Student: One glutamate on a strand of this target, a WYL domain-containing protein from Chloroflexota, draws a cluster of positive side chains from the starting nanobody.

Target: MNLLKRLFGGAANSEAASQDSDALIYYVKGNKCGAITRVRIDRRNDLSRDDDDNFFVRKVVVDSKCYGQVEIELCFDPQYNEISREIRGGVFVTRQDWEAQEAEKRQP

Starting nanobody: EVQLAESGGGLVEPGGSLRLSCAASGRTLGPVVFGWGRQAPGKQRELVATIDDDGITDYVDSVKGRFTISRDNAKNTVYLQMNSLKPEDTAVYYCNALYIKTPGRQRTSWGQGTQVTVSS

In silico complex, binder last:
Amino acid sequence: MNLLKRLFGGAANSEAASQDSDALIYYVKGNKCGAITRVRIDRRNDLSRDDDDNFFVRKVVVDSKCYGQVEIELCFDPQYNEISREIRGGVFVTRQDWEAQEAEKRQP
Amino acid sequence: EVQLAESGGGLVEPGGSLRLSCAASGRTLGPVVFGWGRQAPGKQRELVATIDDDGITDYVDSVKGRFTISRDNAKNTVYLQMNSLKPEDTAVYYCNALYIKTPGRQRTSWGQGTQVTVSS
């Protein structure tokens, strides 16, 4: 596995930022069956504020293939810059990885 | 949890050099992979270099041959030597750490960043 992918594992939010200024898009691959799920976080509606004025969200992602669960936690500064991400039951992956999966699903 | 503090940024002429430092502190479990990322205004943060616990490095093509990542485990410090700097390298540079927080749970953390400006 490319170490660069492991460190950024689906950190690219370019697609969401270009079409919806409030969306943060993440892609997670579950450990159970390898299904990749697209996760949308709404900056205005989905984030909670902590005691330091940082934002956080905790989300359980259930894939549609084998119903495996992936738990993620994201933390952002008051300007919505990512401070940290945490994941259990899976890994963050890229939009390209998700697109490749979607292309395979369309093949007969 | 790991805290990261970057330093060494500044203003430099094209063709110049800078050395960034990242002091890591806090508890870690198992191997830690460090990296440097950068974010130019209006752009997404991109990873530019990584170094694993065994000292194996990796780079994106745009910085290969110009940037060198290194680590000093005794000081818990990661460095980025940047040579032959170009205006395109202007960005806030962030240190990054990937580690096992508890069994089965991975975490990445970013520092607060240090500004690098390459301008004539």

Tutor: That is target Glu86, salt-bridged to binder Lys101, Arg105 and Arg107, numbering sequentially along each chain. The binder's CDR3 loop pairs with that strand, while other binder residues meet the target's helical Leu4, Leu7 and Phe8. Every structure and binding effect here comes from computation, not experiment.

Student: Gain, loss or no change from binder edits Asn96→Lys and Gly104→Ser?

Tutor: A large predicted loss. In CDR3, Asn96 has no steady target contact and Gly104 only grazes target Ile87 to Gly89. The mutant has no reliable pose, which these contacts do not explain.

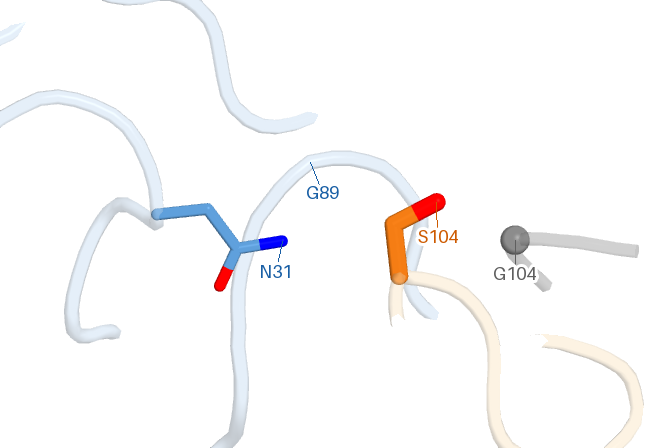
Gly104→Ser near target Asn31 and Gly89, with the old side chain gray, the new orange and target residues blue. These views use one predicted model apiece and draw its polar contacts as dashes; a bond that most other predictions lack is treated as absent in the text.

Student: Briefly: Thr50→Ile with Thr108→Asp, and binding?

Tutor: Little predicted effect, so neither is kept. In CDR2, Ile50 adds target Leu3 to threonine's Leu4 contact. In CDR3, Asp108 keeps the backbone hydrogen bond to target Arg85 and reaches Phe8. The extra packing brings no net benefit.

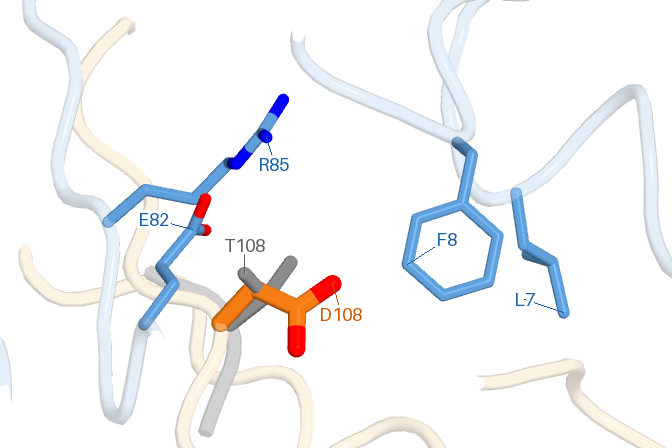
Thr108→Asp with target Leu7, Phe8, Glu82 and Arg85.

Student: Should the Leu29→Ile, Gln106→Ile mutant bind worse than the running best?

Tutor: Yes, far worse in prediction. Leu29 in CDR1 lacks a steady partner, whereas Gln106 pairs backbones with target Ile87. The mutant cannot be placed confidently; perhaps isoleucine disturbs that pairing, though either edit could be responsible.

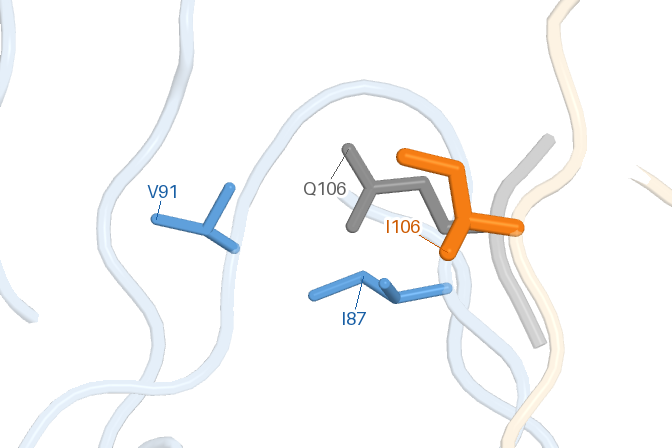
Gln106→Ile overlaid on the earlier pose, with target Ile87 and Val91.

Student: Characterise the binding outcome of Gly35→Met with Leu98→Ile.

Tutor: Greatly impaired predicted binding. Gly35 in CDR1 makes no steady contact, and Leu98 in CDR3 rests against target Leu7. Added bulk or altered branching may crowd the helix, but the mutant's pose is uncertain.

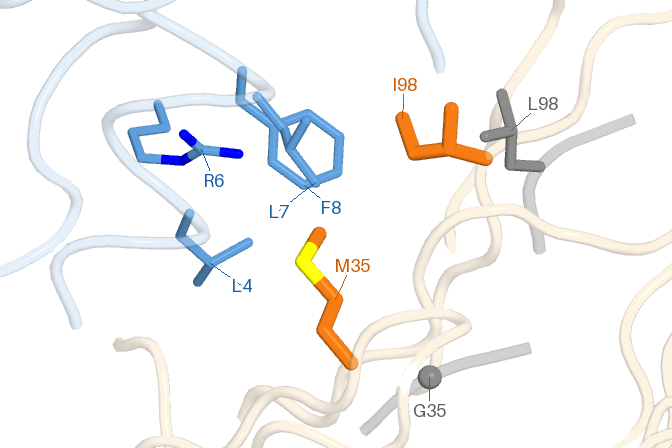
Leu98→Ile and Gly35→Met with target Leu4, Leu7 and Phe8.

Student: Does Asp58→Trp with Thr108→Ser reduce affinity?

Tutor: Yes, modelled affinity seems to fall sharply. Asp58 in CDR2 lies against target Leu4, and Thr108 against Arg85. No convincing pose remains, possibly because tryptophan is too large beside the helix.

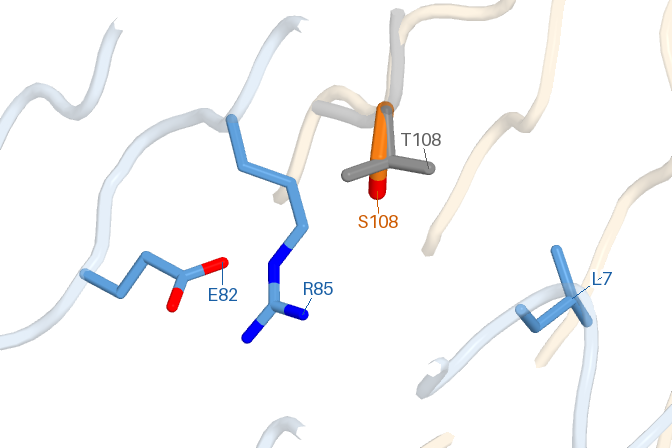
Thr108→Ser overlaid on the earlier pose, with target Leu7, Glu82 and Arg85.

Student: Gain, loss or no change from Asp58→Asn with Arg105→Ala?

Tutor: Essentially no predicted change. Asn58 still touches target Leu4. Ala105 gives up arginine's salt bridge to target Glu86 but removes a like charge near Arg88, which now hydrogen-bonds to binder Thr102 and Pro103. These effects may cancel, and the start remains the running best.

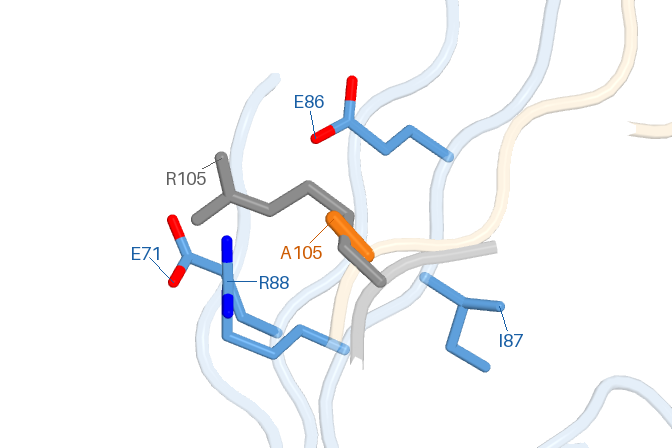
Arg105→Ala with target Glu71, Glu86 and Arg88.

Student: Briefly: what do Thr50→Met and Gly104→Trp do to binding?

Tutor: They are predicted to impair it severely. Thr50 touches target Leu4, and Gly104 skims the strand. The mutant finds no dependable placement; one possibility is that CDR3 needs glycine's backbone freedom.

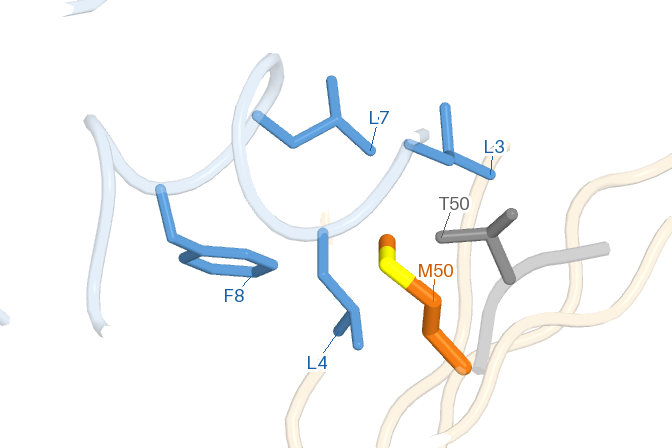
Thr50→Met with target Leu3, Leu4, Leu7 and Phe8.

Student: We are choosing designs to keep, so should Ile56→Val with Arg107→Gln bind worse?

Tutor: Yes, it is expected to bind far worse. Ile56 in CDR2 hardly reaches target Leu3, but Arg107 hydrogen-bonds to target Ser84 and salt-bridges Glu86. Losing that charge plausibly explains why the pose becomes uncertain.

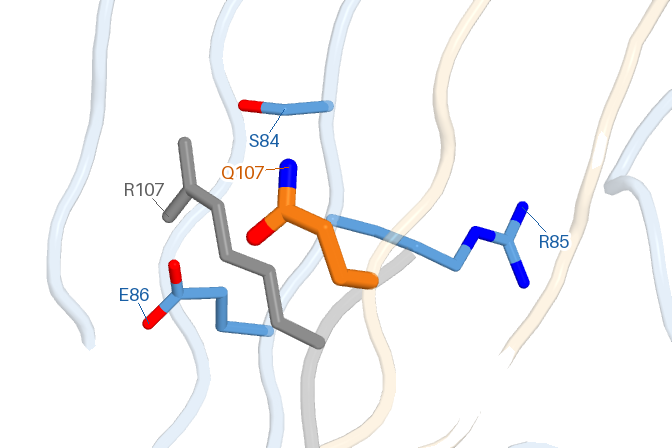
Arg107→Gln with target Ser84, Arg85 and Glu86.

Student: Characterise the outcome of Leu98→Thr with Gln106→Val.

Tutor: Impaired computed binding. Leu98's packing against target Leu7 and Gln106's backbone bond to Ile87 give way to an unresolved pose. The two edits' effects cannot be separated.

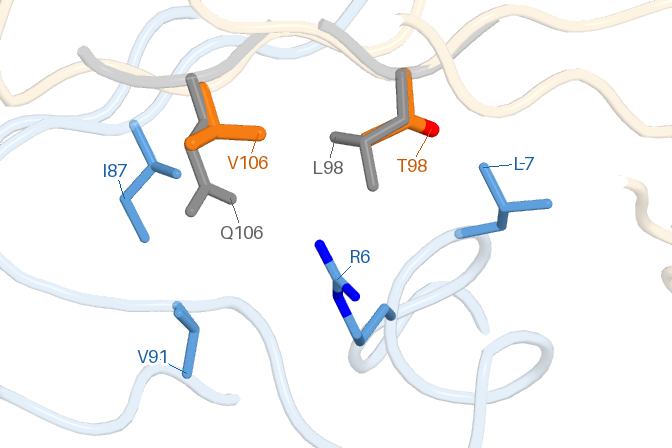
Gln106→Val and Leu98→Thr overlaid on the earlier pose, with target Arg6, Leu7 and Ile87.

Student: Does Gln106→Glu with Thr108→Ser reduce affinity?

Tutor: No, predicted affinity seems to increase greatly, and this becomes the running best. Both positions keep their backbone bonds, to target Ile87 and Arg85 respectively, though serine loses threonine's packing on Arg85. Those contacts do not explain the gain. Glutamate may suit the nearby positive target Arg6, but neither edit is tested alone.

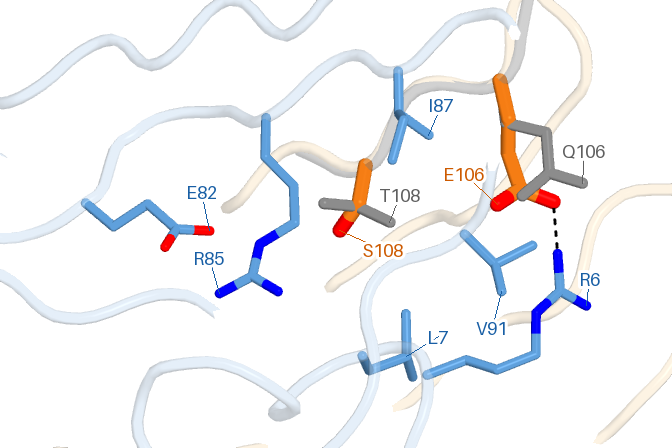
Thr108→Ser and Gln106→Glu with target Arg6, Arg85 and Ile87.

Student: Gain, loss or no change from adding Val33→Thr and Leu98→Ala?

Tutor: A predicted gain, and both carry forward. Position 33 in CDR1 shifts from target Leu3 to Asn2 and Leu4, and position 98 from Leu7 to Leu3 and Leu4. Binder Thr50 gains a hydrogen bond to target Asn2, and binder Asp58 a salt bridge to Lys5. A smaller, more polar surface may let the helix settle differently.

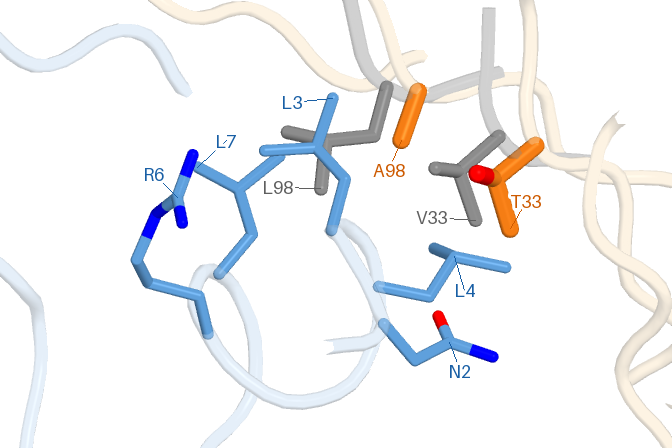
Leu98→Ala and Val33→Thr with target Asn2, Leu3, Leu4 and Leu7.

Student: Briefly: Asp58→Tyr with Ser108→Asp, and binding?

Tutor: They badly impair predicted binding. Ser108 touches target Phe8 and bonds to Arg85, while Asp58 pairs with Lys5; the mutant has no trustworthy pose. Since Asp108 is tolerated in an earlier mutant, suspicion leans toward tyrosine, which is bulky and cannot form that salt bridge.

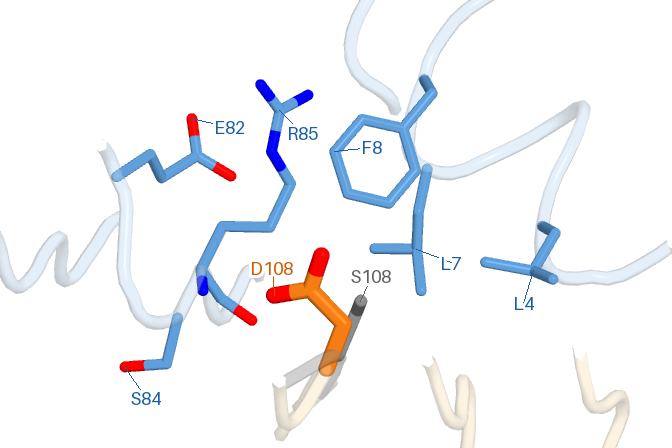
Ser108→Asp overlaid on the earlier pose, with target Phe8, Glu82 and Arg85.

Student: Should Thr50→Gln with Pro103→Lys bind worse than the running best?

Tutor: Yes, worse by prediction. Gln50 keeps threonine's contacts with target Asn2 and Leu4, and Lys103 in CDR3, like proline, only brushes Arg88. The contacts give no clear reason, although lysine may repel that arginine.

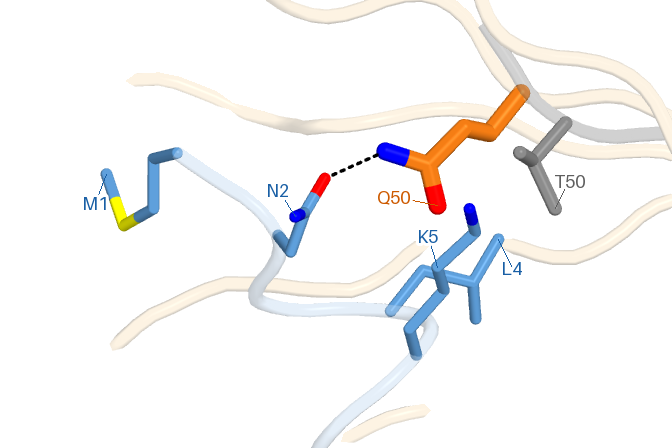
Thr50→Gln with target Asn2, Leu4 and Lys5.

Student: Characterise the outcome of Tyr99→Val with Arg105→Glu.

Tutor: Strongly impaired modelled binding, without a settled pose. Tyr99 in CDR3 scarcely meets target Leu3, whereas Arg105 bridges target Glu71 and Glu86. Alanine at 105 is tolerated earlier, so placing an acid beside those acids may matter more than losing arginine.

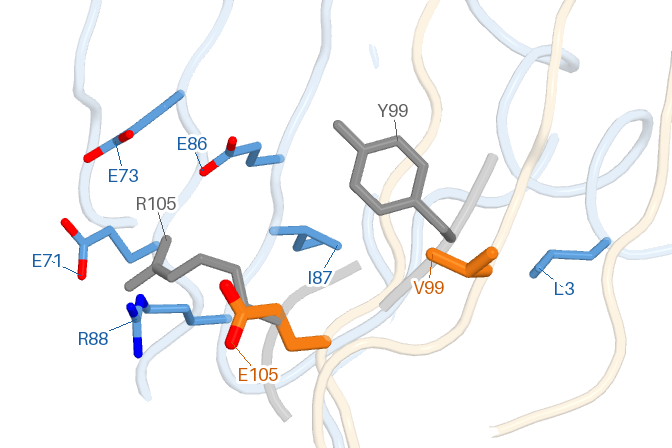
Arg105→Glu and Tyr99→Val with target Leu3, Glu71, Glu86 and Arg88.

Student: Does Pro103→Asp with Ser109→Leu reduce affinity?

Tutor: No, computed affinity seems to increase, and both edits are kept. Position 103 goes from grazing target Arg88 to a backbone hydrogen bond with it, although binder Arg105 loses its Glu86 bridge. Leu109, like serine, hardly touches target Ile83 and Ser84. A preference for negative charge near Arg88 would fit both this and the lysine result.

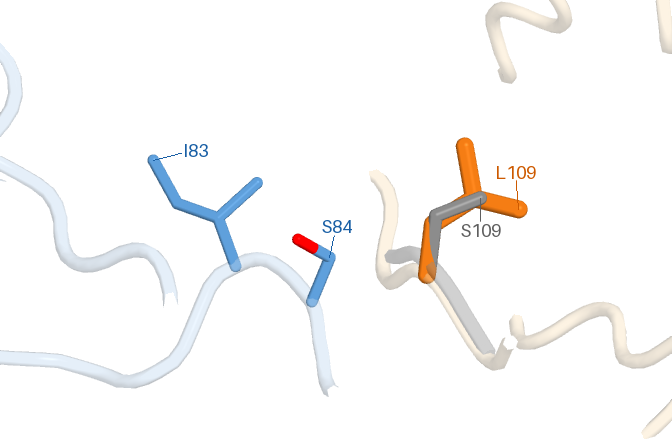
Ser109→Leu with target Ile83 and Ser84.

Student: Gain, loss or no change from Lys101→Ser with Glu106→Ile?

Tutor: A large predicted loss. Lys101 salt-bridges target Glu86. Glu106 by now bridges target Arg6, lies against Leu3 and Leu7, and pairs backbones with Ile87. Removing both charges may be why no clear pose survives.

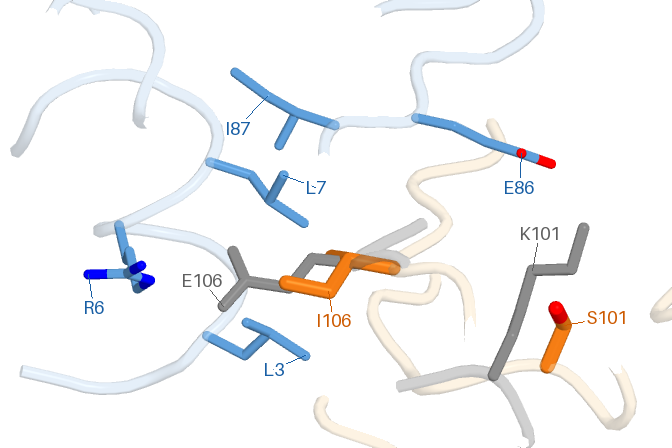
Glu106→Ile and Lys101→Ser overlaid on the earlier pose, with target Arg6, Glu86 and Ile87.

Student: Which design is best overall?

Tutor: The one carrying Val33→Thr, Leu98→Ala, Pro103→Asp, Gln106→Glu, Thr108→Ser and Ser109→Leu. It has a confidently modelled interface and is predicted to bind far better than the start.

Final design: EVQLAESGGGLVEPGGSLRLSCAASGRTLGPVTFGWGRQAPGKQRELVATIDDDGITDYVDSVKGRFTISRDNAKNTVYLQMNSLKPEDTAVYYCNAAYIKTDGRERSLWGQGTQVTVSS

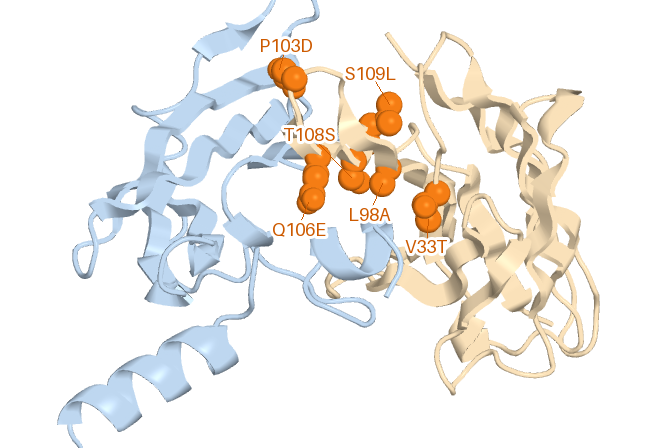
The final complex, target pale blue and binder pale orange, with side chains that differ from the start as orange spheres.

Student: What does this target want from a binder?

Tutor: The predictions favor backbone pairing from binder positions 106, 108 and 110 to target Ile87, Arg85 and Ile83, surrounded by complementary charges. Binder Lys101 and Arg107 face target Glu86, Arg105 faces Glu71, Glu106 faces Arg6, Asp58 faces Lys5, and Asp103 sits near Arg88. Against the helix, they favor small side chains at binder 33 and 98, with hydrophobic framework Leu47 and Trp110 covering target Phe8.

They disfavor mutants with aromatics at 58, isoleucine or valine at 106, an acid at 105, lost charge at 101 or 107, or replacements for Gly35 or Gly104. Because the edits come in pairs, each single-position preference remains an inference.